# Mutating a minibinder against molybdopterin-guanine dinucleotide biosynthesis protein A

The target was bacterial molybdopterin-guanine dinucleotide biosynthesis protein A.

Target sequence: MLKDIVEVHPLINYQLRLRFEDGVEGVIDVSKLVQFTGIFEPLKNPDYFNQVKLSSEWGTVYWDSGADLDPDVLYSYLSKQPIQLKTASIY

Starting binder: QLEELKGLKLIQISSQIDEDGNRNRRYILENKDGEIVARAELVIDKDGNYTLRITDADGNILLQAELTRKMWALILQDINAQ

Co-folded model of the target and the binder:
Amino acid sequence: MLKDIVEVHPLINYQLRLRFEDGVEGVIDVSKLVQFTGIFEPLKNPDYFNQVKLSSEWGTVYWDSGADLDPDVLYSYLSKQPIQLKTASIY
Amino acid sequence: QLEELKGLKLIQISSQIDEDGNRNRRYILENKDGEIVARAELVIDKDGNYTLRITDADGNILLQAELTRKMWALILQDINAQ
């Protein structure tokens, strides 16, 4: 089921802790998911990166420049990562 | 249908609201060597309808389709498969 982001906390090294409305949560590395060019270039500055906000309209995180992230990309990454770590022992 | 995109690294390169109020996100898809092998553009209108266009590095259309958010999520799972 597709889910929106309901919680965001900026961490060091361009990481965000996220929680989705279905309870999926984890840490993503934004520097691996975007290029820090164009609208994303200000994210290189940690002080700016840390001002990340949550958009209920788009169900994802954004910055004042208007840059947002694709929440389905983030969900796909997190939902597979936690499952892969757990399934190493349940097979 | 999208087997040639499997295992590529998807990187978002832009996000903007266009003149019609639609959300436009653009991506590149890189191989393991960091070479851009495809580009994707996703347009989301105010009703939540998705339009996806994927082109190869030369600009040839690999896919152009109207889809749902769920279909986009399934494509992402195929791309992000490792």

All structures and binding effects described here were computed, and none was measured.

## Step 1: p.Leu10Phe + p.Gln12Trp

Mutations p.Leu10Phe + p.Gln12Trp gave a far worse predicted binder than the starting design, which remained the incumbent. On binder strand 1, Phe10 lost leucine's packing against target Val73. Trp12 kept the backbone pairing with target Leu33 and Gln35 and touched more hydrophobic residues, but lost glutamine's hydrogen bonds to the target backbone at Asp68 and Asp70. The extra packing apparently could not offset these losses.

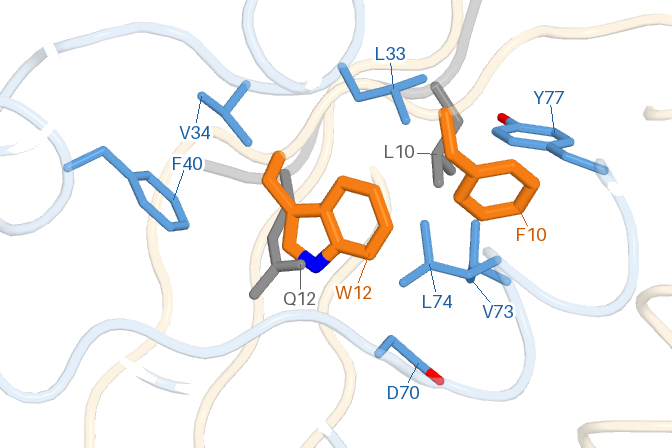
Mutations p.Leu10Phe + p.Gln12Trp, old side chains gray and new ones orange, with target residues including Phe40, Asp70 and Val73 in blue. In every panel, a dashed line is a polar contact in that particular model; the text goes by what most predictions agree on, which may be fewer bonds.

## Step 2: p.Gln12Ala + p.Arg23Asn

Against the target, the p.Gln12Ala + p.Arg23Asn form was predicted to perform worse than the incumbent, and was dropped. Binder Ala12 lacked the amide that had reached the target backbone. On strand 2, Asn23 replaced arginine's salt bridge to target Asp68 with a hydrogen bond and no longer reached target Gly66. Either loss of polar contact could have been responsible.

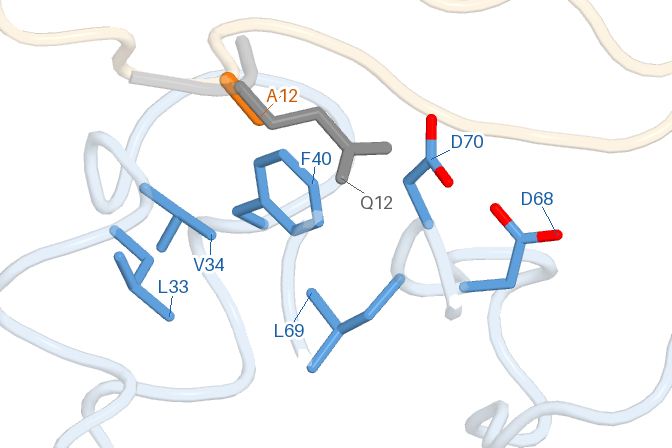
Mutation p.Gln12Ala with target Phe40, Asp68 and Asp70.

## Step 3: p.Arg23Lys + p.Tyr27Phe

With p.Arg23Lys + p.Tyr27Phe in the binder, predicted affinity rose, and this variant became the incumbent. Lys23 retained the salt bridge to target Asp68 and packing against target Trp58, losing the Gly66 bond. Further along strand 2, Phe27 gave up tyrosine's hydrogen bond to target Asp70 but lay against both Asp70 and Val73. A nonpolar ring may suit that partly hydrophobic spot, though neither mutation was isolated.

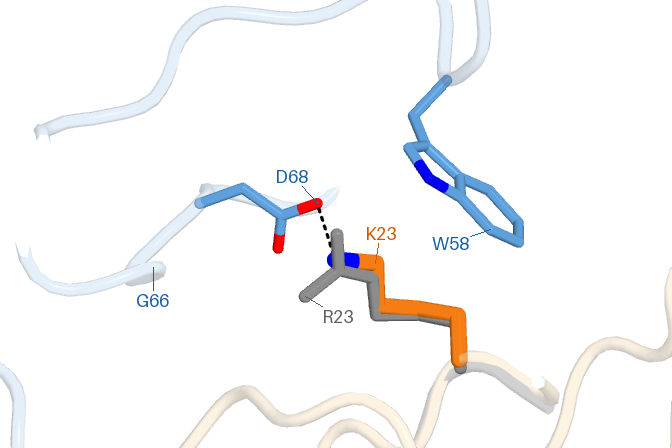
Mutation p.Arg23Lys with target Trp58, Gly66 and Asp68.

## Step 4: p.Ser15Ala + p.Lys23Arg

Modelled binding under p.Ser15Ala + p.Lys23Arg was impaired, so the incumbent stood. On strand 1, Ser15 had hydrogen-bonded to the side chain and backbone of target Asp68, which alanine only grazed. Binder Arg23 kept the salt bridge to that aspartate but did not pack against it. Binder Phe27 and Ile44 also lost packing, so the cost may have been distributed.

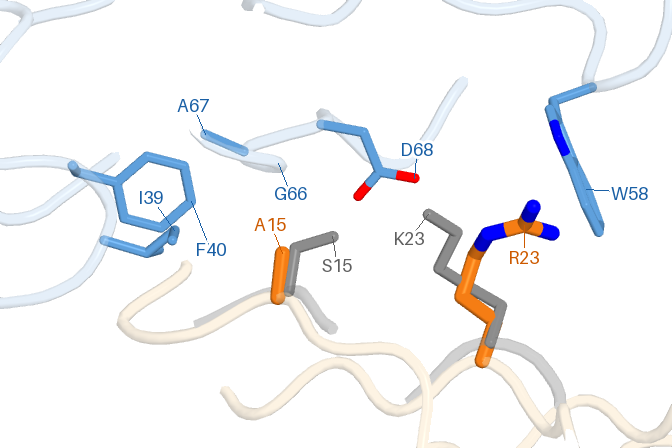
Mutations p.Ser15Ala + p.Lys23Arg with target Trp58, Ala67 and Asp68.

## Step 5: p.Ile11Met + p.Ile13Val

In the p.Ile11Met + p.Ile13Val variant, the binder's predicted hold was essentially unchanged, and the incumbent stayed. On strand 1, Met11 spread from target Val34 onto Leu33 and Gln35, while Val13 met target Gln35 as isoleucine had. Both positions seemed tolerant of similar hydrophobic side chains.

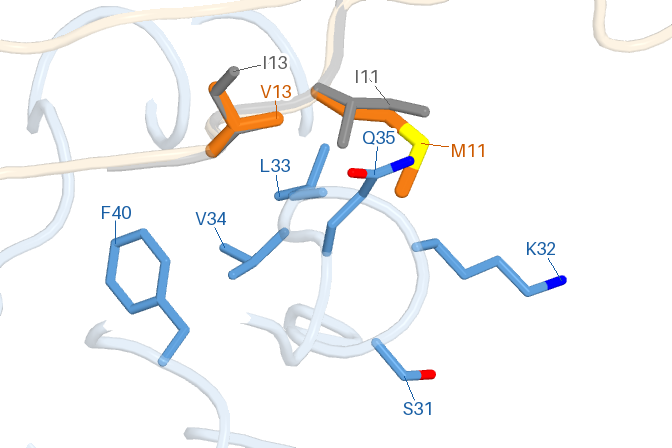
Mutations p.Ile11Met + p.Ile13Val with target Leu33, Val34 and Gln35.

## Step 6: p.Lys9Gln + p.Glu30Lys

Variant p.Lys9Gln + p.Glu30Lys was predicted to be affinity-preserving and was not retained. Gln9, on strand 1, turned a glancing contact with target Lys32 into a hydrogen bond to its backbone. Binder position 30, on strand 2, only brushed target Gln35 with either charge, suggesting a peripheral role.

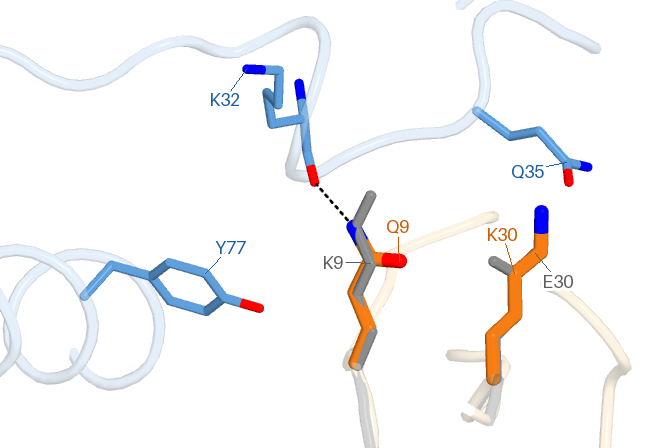
Mutations p.Lys9Gln + p.Glu30Lys with target Lys32 and Gln35.

## Step 7: p.Phe27His + p.Leu76Tyr

Mutations p.Phe27His + p.Leu76Tyr produced a much worse binder in the model and were discarded. The more polar His27 made no lasting contact where phenylalanine had covered target Asp70 and Val73. On the binder helix, Tyr76 kept target Val73 but exchanged Asp72 for Ser76. Binder Gln12 and Ser15 also lost bonds to the target backbone, suggesting a disturbance that spread to strand 1.

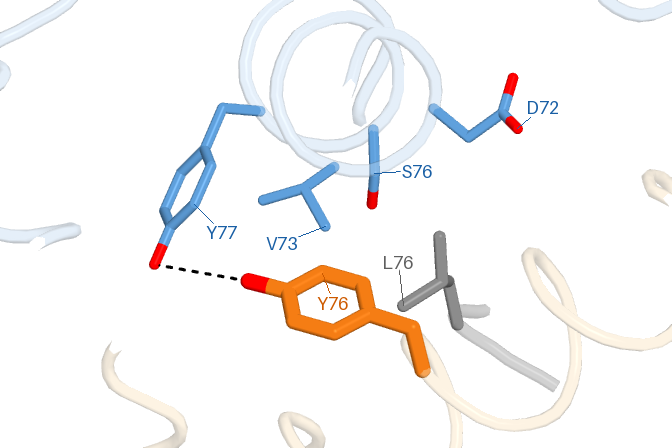
Mutation p.Leu76Tyr with target Asp72, Val73 and Ser76.

## Step 8: p.Ser15Arg + p.Lys70Arg

The p.Ser15Arg + p.Lys70Arg form was computed to perform far worse than the incumbent, which was kept. Binder Arg15 gained a salt bridge to target Asp68, but binder Gln12 lost its bonds to the target backbone at Asp68 and Asp70. Position 70 of the binder helix hardly met the target before or after, so crowding by Arg15 seemed the likelier cause.

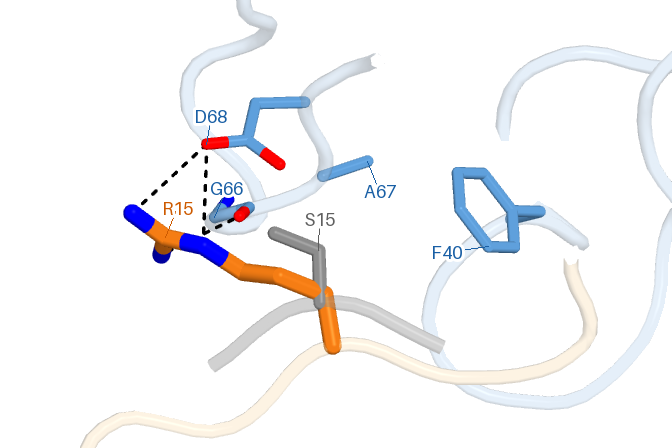
Mutation p.Ser15Arg with target Gly66, Ala67 and Asp68.

## Step 9: p.Lys23Gly + p.Ile44Tyr

When p.Lys23Gly + p.Ile44Tyr entered the binder, predicted affinity fell sharply, and the pair was rejected. Glycine removed lysine's salt bridge to target Asp68 and its packing against Trp58. On strand 3, Tyr44 lost isoleucine's contact with the same tryptophan. Uncovering that ring and removing a complementary charge plausibly both hurt, and glycine can also destabilize strands.

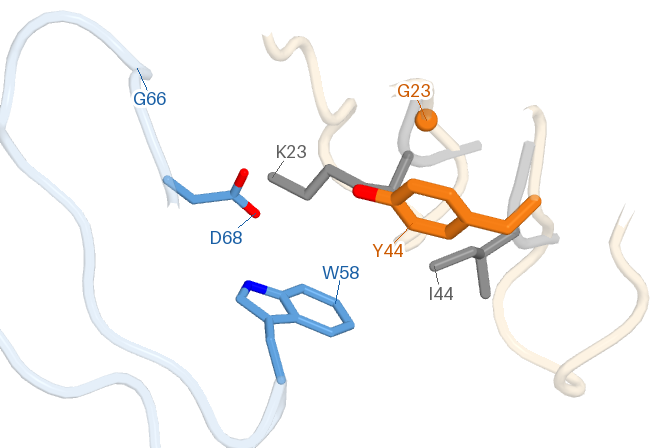
Mutations p.Lys23Gly + p.Ile44Tyr with target Trp58 and Asp68.

## Step 10: p.Gln12Phe + p.Trp72Arg

Predicted binding under p.Gln12Phe + p.Trp72Arg was severely impaired, leaving the incumbent in place. Binder Gln12 had bonded to the target backbone, and Trp72, on the binder helix, had hydrogen-bonded to target Asp70 and rested against Asp72. The variant could not be placed reliably on the target, so no new contacts could explain the result.

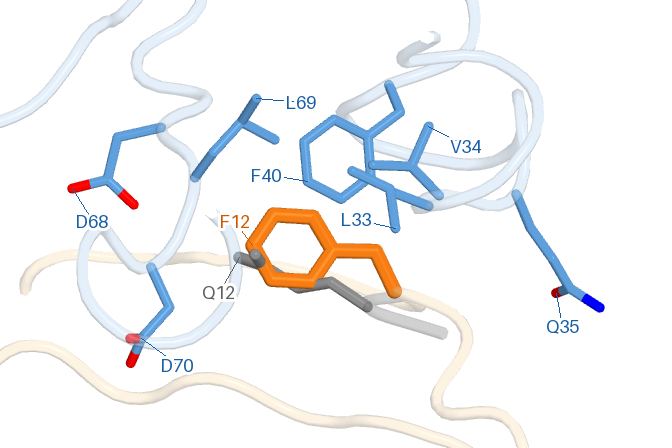
Mutation p.Gln12Phe laid onto the incumbent's pose, with target Phe40, Asp68 and Asp70.

## Step 11: p.Ile13Val + p.Ser15Asp

In the p.Ile13Val + p.Ser15Asp variant, the modelled hold was weaker, and the incumbent remained. Binder Val13, tolerated in step 5, still touched target Gln35. Asp15 replaced serine's hydroxyl with a negative charge close to target Asp68, and binder Lys23 stopped packing there. Repulsion between the carboxylates was a likely explanation.

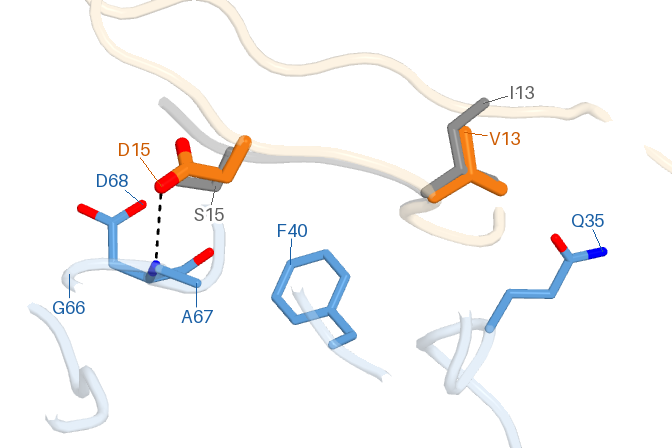
Mutations p.Ile13Val + p.Ser15Asp with target Gln35, Ala67 and Asp68.

## Step 12: p.Leu76Val + p.Asn80Phe

Variant p.Leu76Val + p.Asn80Phe was predicted to be affinity-enhancing and became the incumbent. Binder Val76 kept target Val73, left Asp72 and gained a backbone hydrogen bond to Lys80. In the following binder loop, Phe80 lost asparagine's bond to target Ser76, retaining only a backbone bond to target Lys80. Binder Trp72 and Ala73 gained packing against target Asp70 and Asp72, respectively, while binder Leu10 and Phe27 left target Val73. The smaller valine may have let the helix resettle, but the contacts singled out neither mutation.

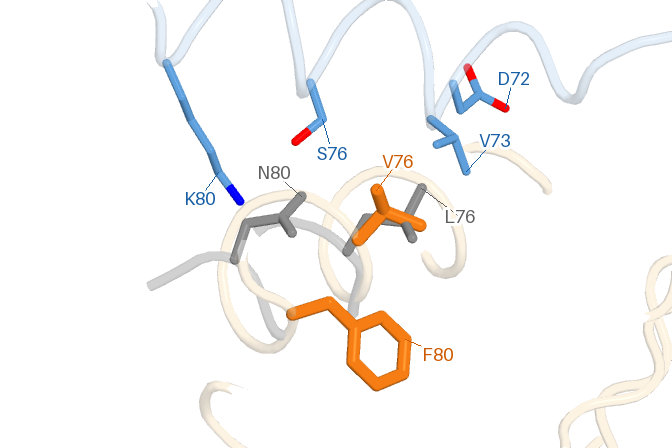
Mutations p.Leu76Val + p.Asn80Phe with target Val73, Ser76 and Lys80.

## Step 13: p.Lys23Tyr + p.Ile44Tyr

Mutations p.Lys23Tyr + p.Ile44Tyr yielded a worse predicted binder and were set aside. Both tyrosines lay against target Trp58, and Tyr23 hydrogen-bonded to it, but binder Ile17 lost that ring and lysine's salt bridge to target Asp68 disappeared. Aromatic contact apparently did not substitute for the charge pair.

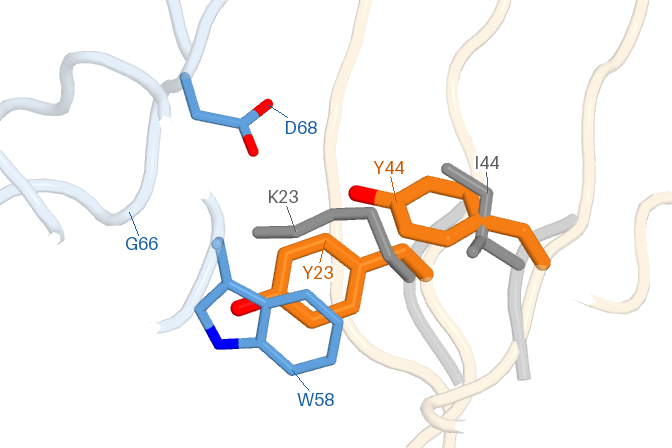
Mutations p.Lys23Tyr + p.Ile44Tyr with target Trp58 and Asp68.

## Step 14: p.Lys23Arg + p.Gln77Ala

Against the target, the p.Lys23Arg + p.Gln77Ala form was modelled on a par with the incumbent, which stayed. Binder Arg23 preserved lysine's contacts and added a bond to the backbone of target Gly66. On the binder helix, position 77 bonded to target Lys80 through its own backbone, which alanine could also do.

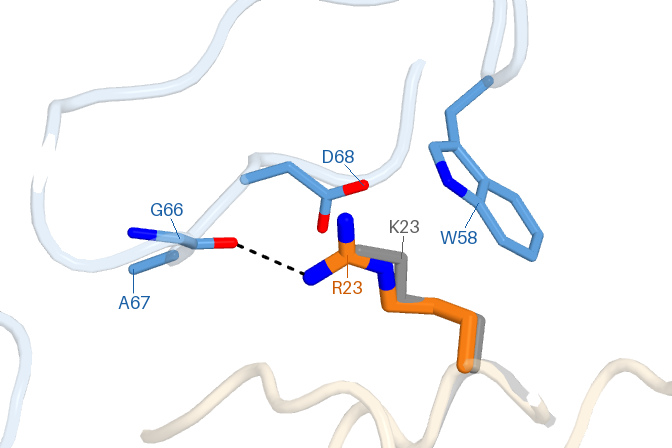
Mutation p.Lys23Arg with target Trp58, Gly66 and Asp68.

## Step 15: p.Ile13Thr + p.Ser15Ala

With p.Ile13Thr + p.Ser15Ala in the binder, computed affinity held, and the incumbent was kept. Thr13 maintained packing against target Gln35, while Ala15 traded the hydrogen bonds to target Asp68 for contact with Ala67. Serine's bonds thus appeared dispensable in this background, cautioning against blaming step 4 on their loss alone.

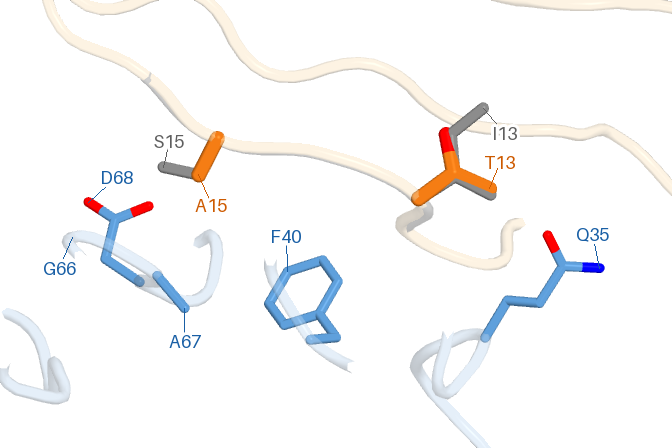
Mutations p.Ile13Thr + p.Ser15Ala with target Gln35, Ala67 and Asp68.

## Step 16: p.Glu30Lys + p.Gln77Ala

Predicted binding under p.Glu30Lys + p.Gln77Ala was preserved, and neither mutation was carried forward. Binder Lys30 merely skimmed target Gln35, where glutamate had made no stable contact, and Ala77 kept the backbone bond to target Lys80. Neither side chain seemed to contribute much.

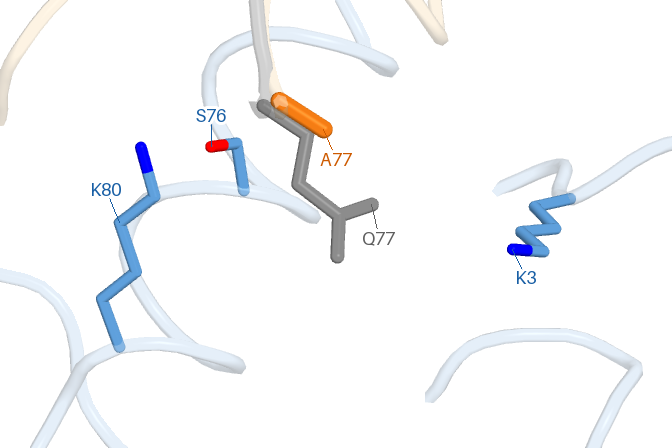
Mutation p.Gln77Ala with target Lys3, Ser76 and Lys80.

## Step 17: p.Gln1Ser + p.Lys23Arg

In the p.Gln1Ser + p.Lys23Arg variant, the expected hold was about the same, so the incumbent stood. The binder's first residue made no persistent target contact in either form, and Arg23 again added target Gly66 to lysine's contacts. Arginine and lysine looked interchangeable here, hinting that binder Phe27 mattered more in step 3, albeit in another background.

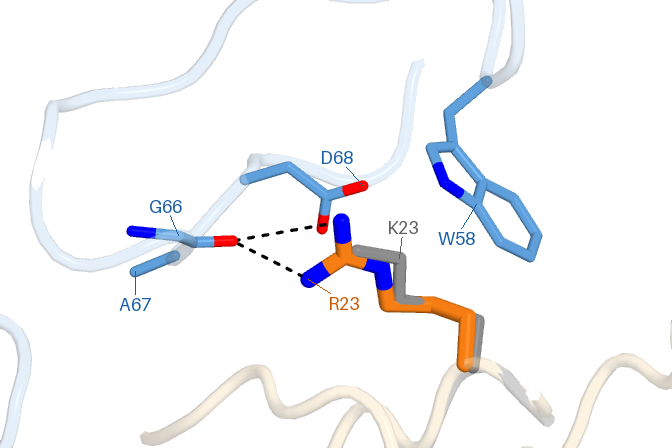
Mutation p.Lys23Arg with target Trp58, Gly66, Ala67 and Asp68.

## Step 18: p.Gln12Met + p.Ser15Thr

Variant p.Gln12Met + p.Ser15Thr was computed to be affinity-preserving and was not adopted. Binder Met12 lost glutamine's bonds to target Asp68 and Asp70 but kept the backbone pairing and packed against target Phe40 and Leu69. Thr15 still hydrogen-bonded to target Asp68 and added packing against Ile39 and Ala67. Glutamine's amide therefore seemed replaceable, perhaps because flexible methionine filled the site without a ring's bulk.

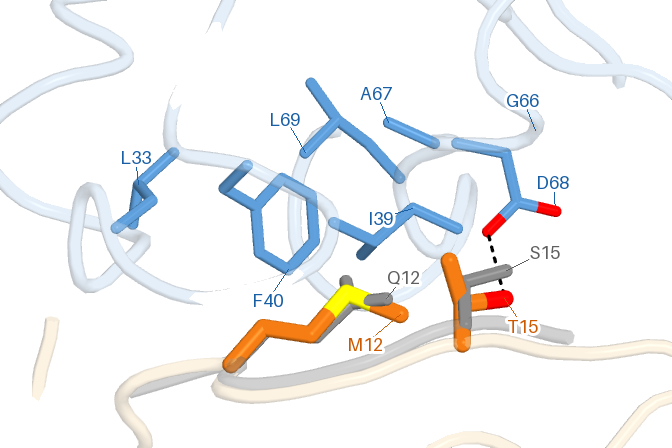
Mutations p.Gln12Met + p.Ser15Thr with target Ile39, Phe40, Asp68 and Leu69.

## Step 19: p.Gln77Arg + p.Gln82Tyr

Mutations p.Gln77Arg + p.Gln82Tyr brought no appreciable change in predicted binding, and the incumbent stayed. Binder Arg77 lost the backbone bond to target Lys80. The terminal Tyr82 also left that lysine, kept target Tyr77 and reached Leu33, Val73 and Ser76. These effects may have been minor or may have cancelled.

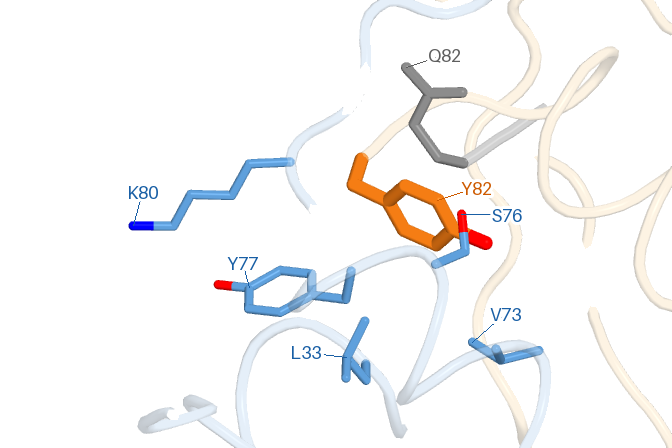
Mutation p.Gln82Tyr with target Leu33, Val73, Ser76 and Tyr77.

## Final design: p.Arg23Lys + p.Tyr27Phe + p.Leu76Val + p.Asn80Phe

The best design combined steps 3 and 12. It was predicted to bind far better than the starting design, with a confidently modelled interface.

Final binder: QLEELKGLKLIQISSQIDEDGNKNRRFILENKDGEIVARAELVIDKDGNYTLRITDADGNILLQAELTRKMWALIVQDIFAQ

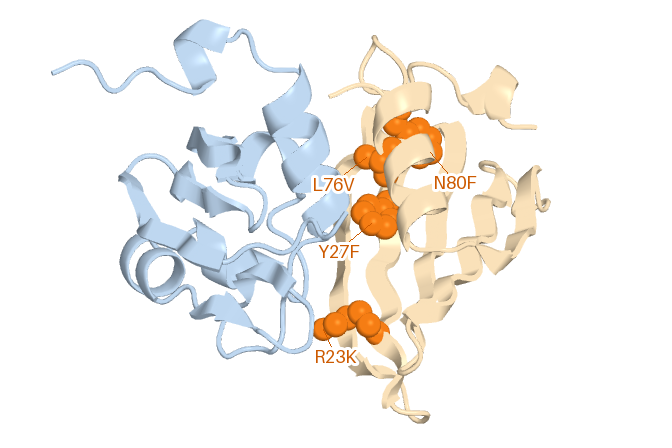
The final complex, with the target pale blue, the binder pale orange and side chains differing from the start as orange spheres.

## What the predictions favored

The predictions favored a binder whose strand 1 paired with the backbone of target Leu33 and Gln35. Binder position 12 suited glutamine or, alongside Thr15, methionine, whereas variants with alanine or an aromatic ring there fared worse. Position 15 suited small neutral residues: serine, threonine and, in one background, alanine.

Around target Asp68 and Asp70, the favored binder supplied lysine or arginine at 23, together with Arg25, Phe27 and Trp72. Binder Ile17, Lys23 and Ile44 covered target Trp58. On the binder helix, compact Val76 met target Val73, and Arg69 formed salt bridges with target Asp4 and Asp72. Binder positions 17, 25 and 69 were never mutated, so their roles rested on contacts alone.

Since mutations came in pairs, each preference remained an inference. On that basis, the predictions argued against aromatic rings at binder position 12, either charge at 15, loss of the positive charge at 23, tyrosine at 44, and His27 combined with Tyr76.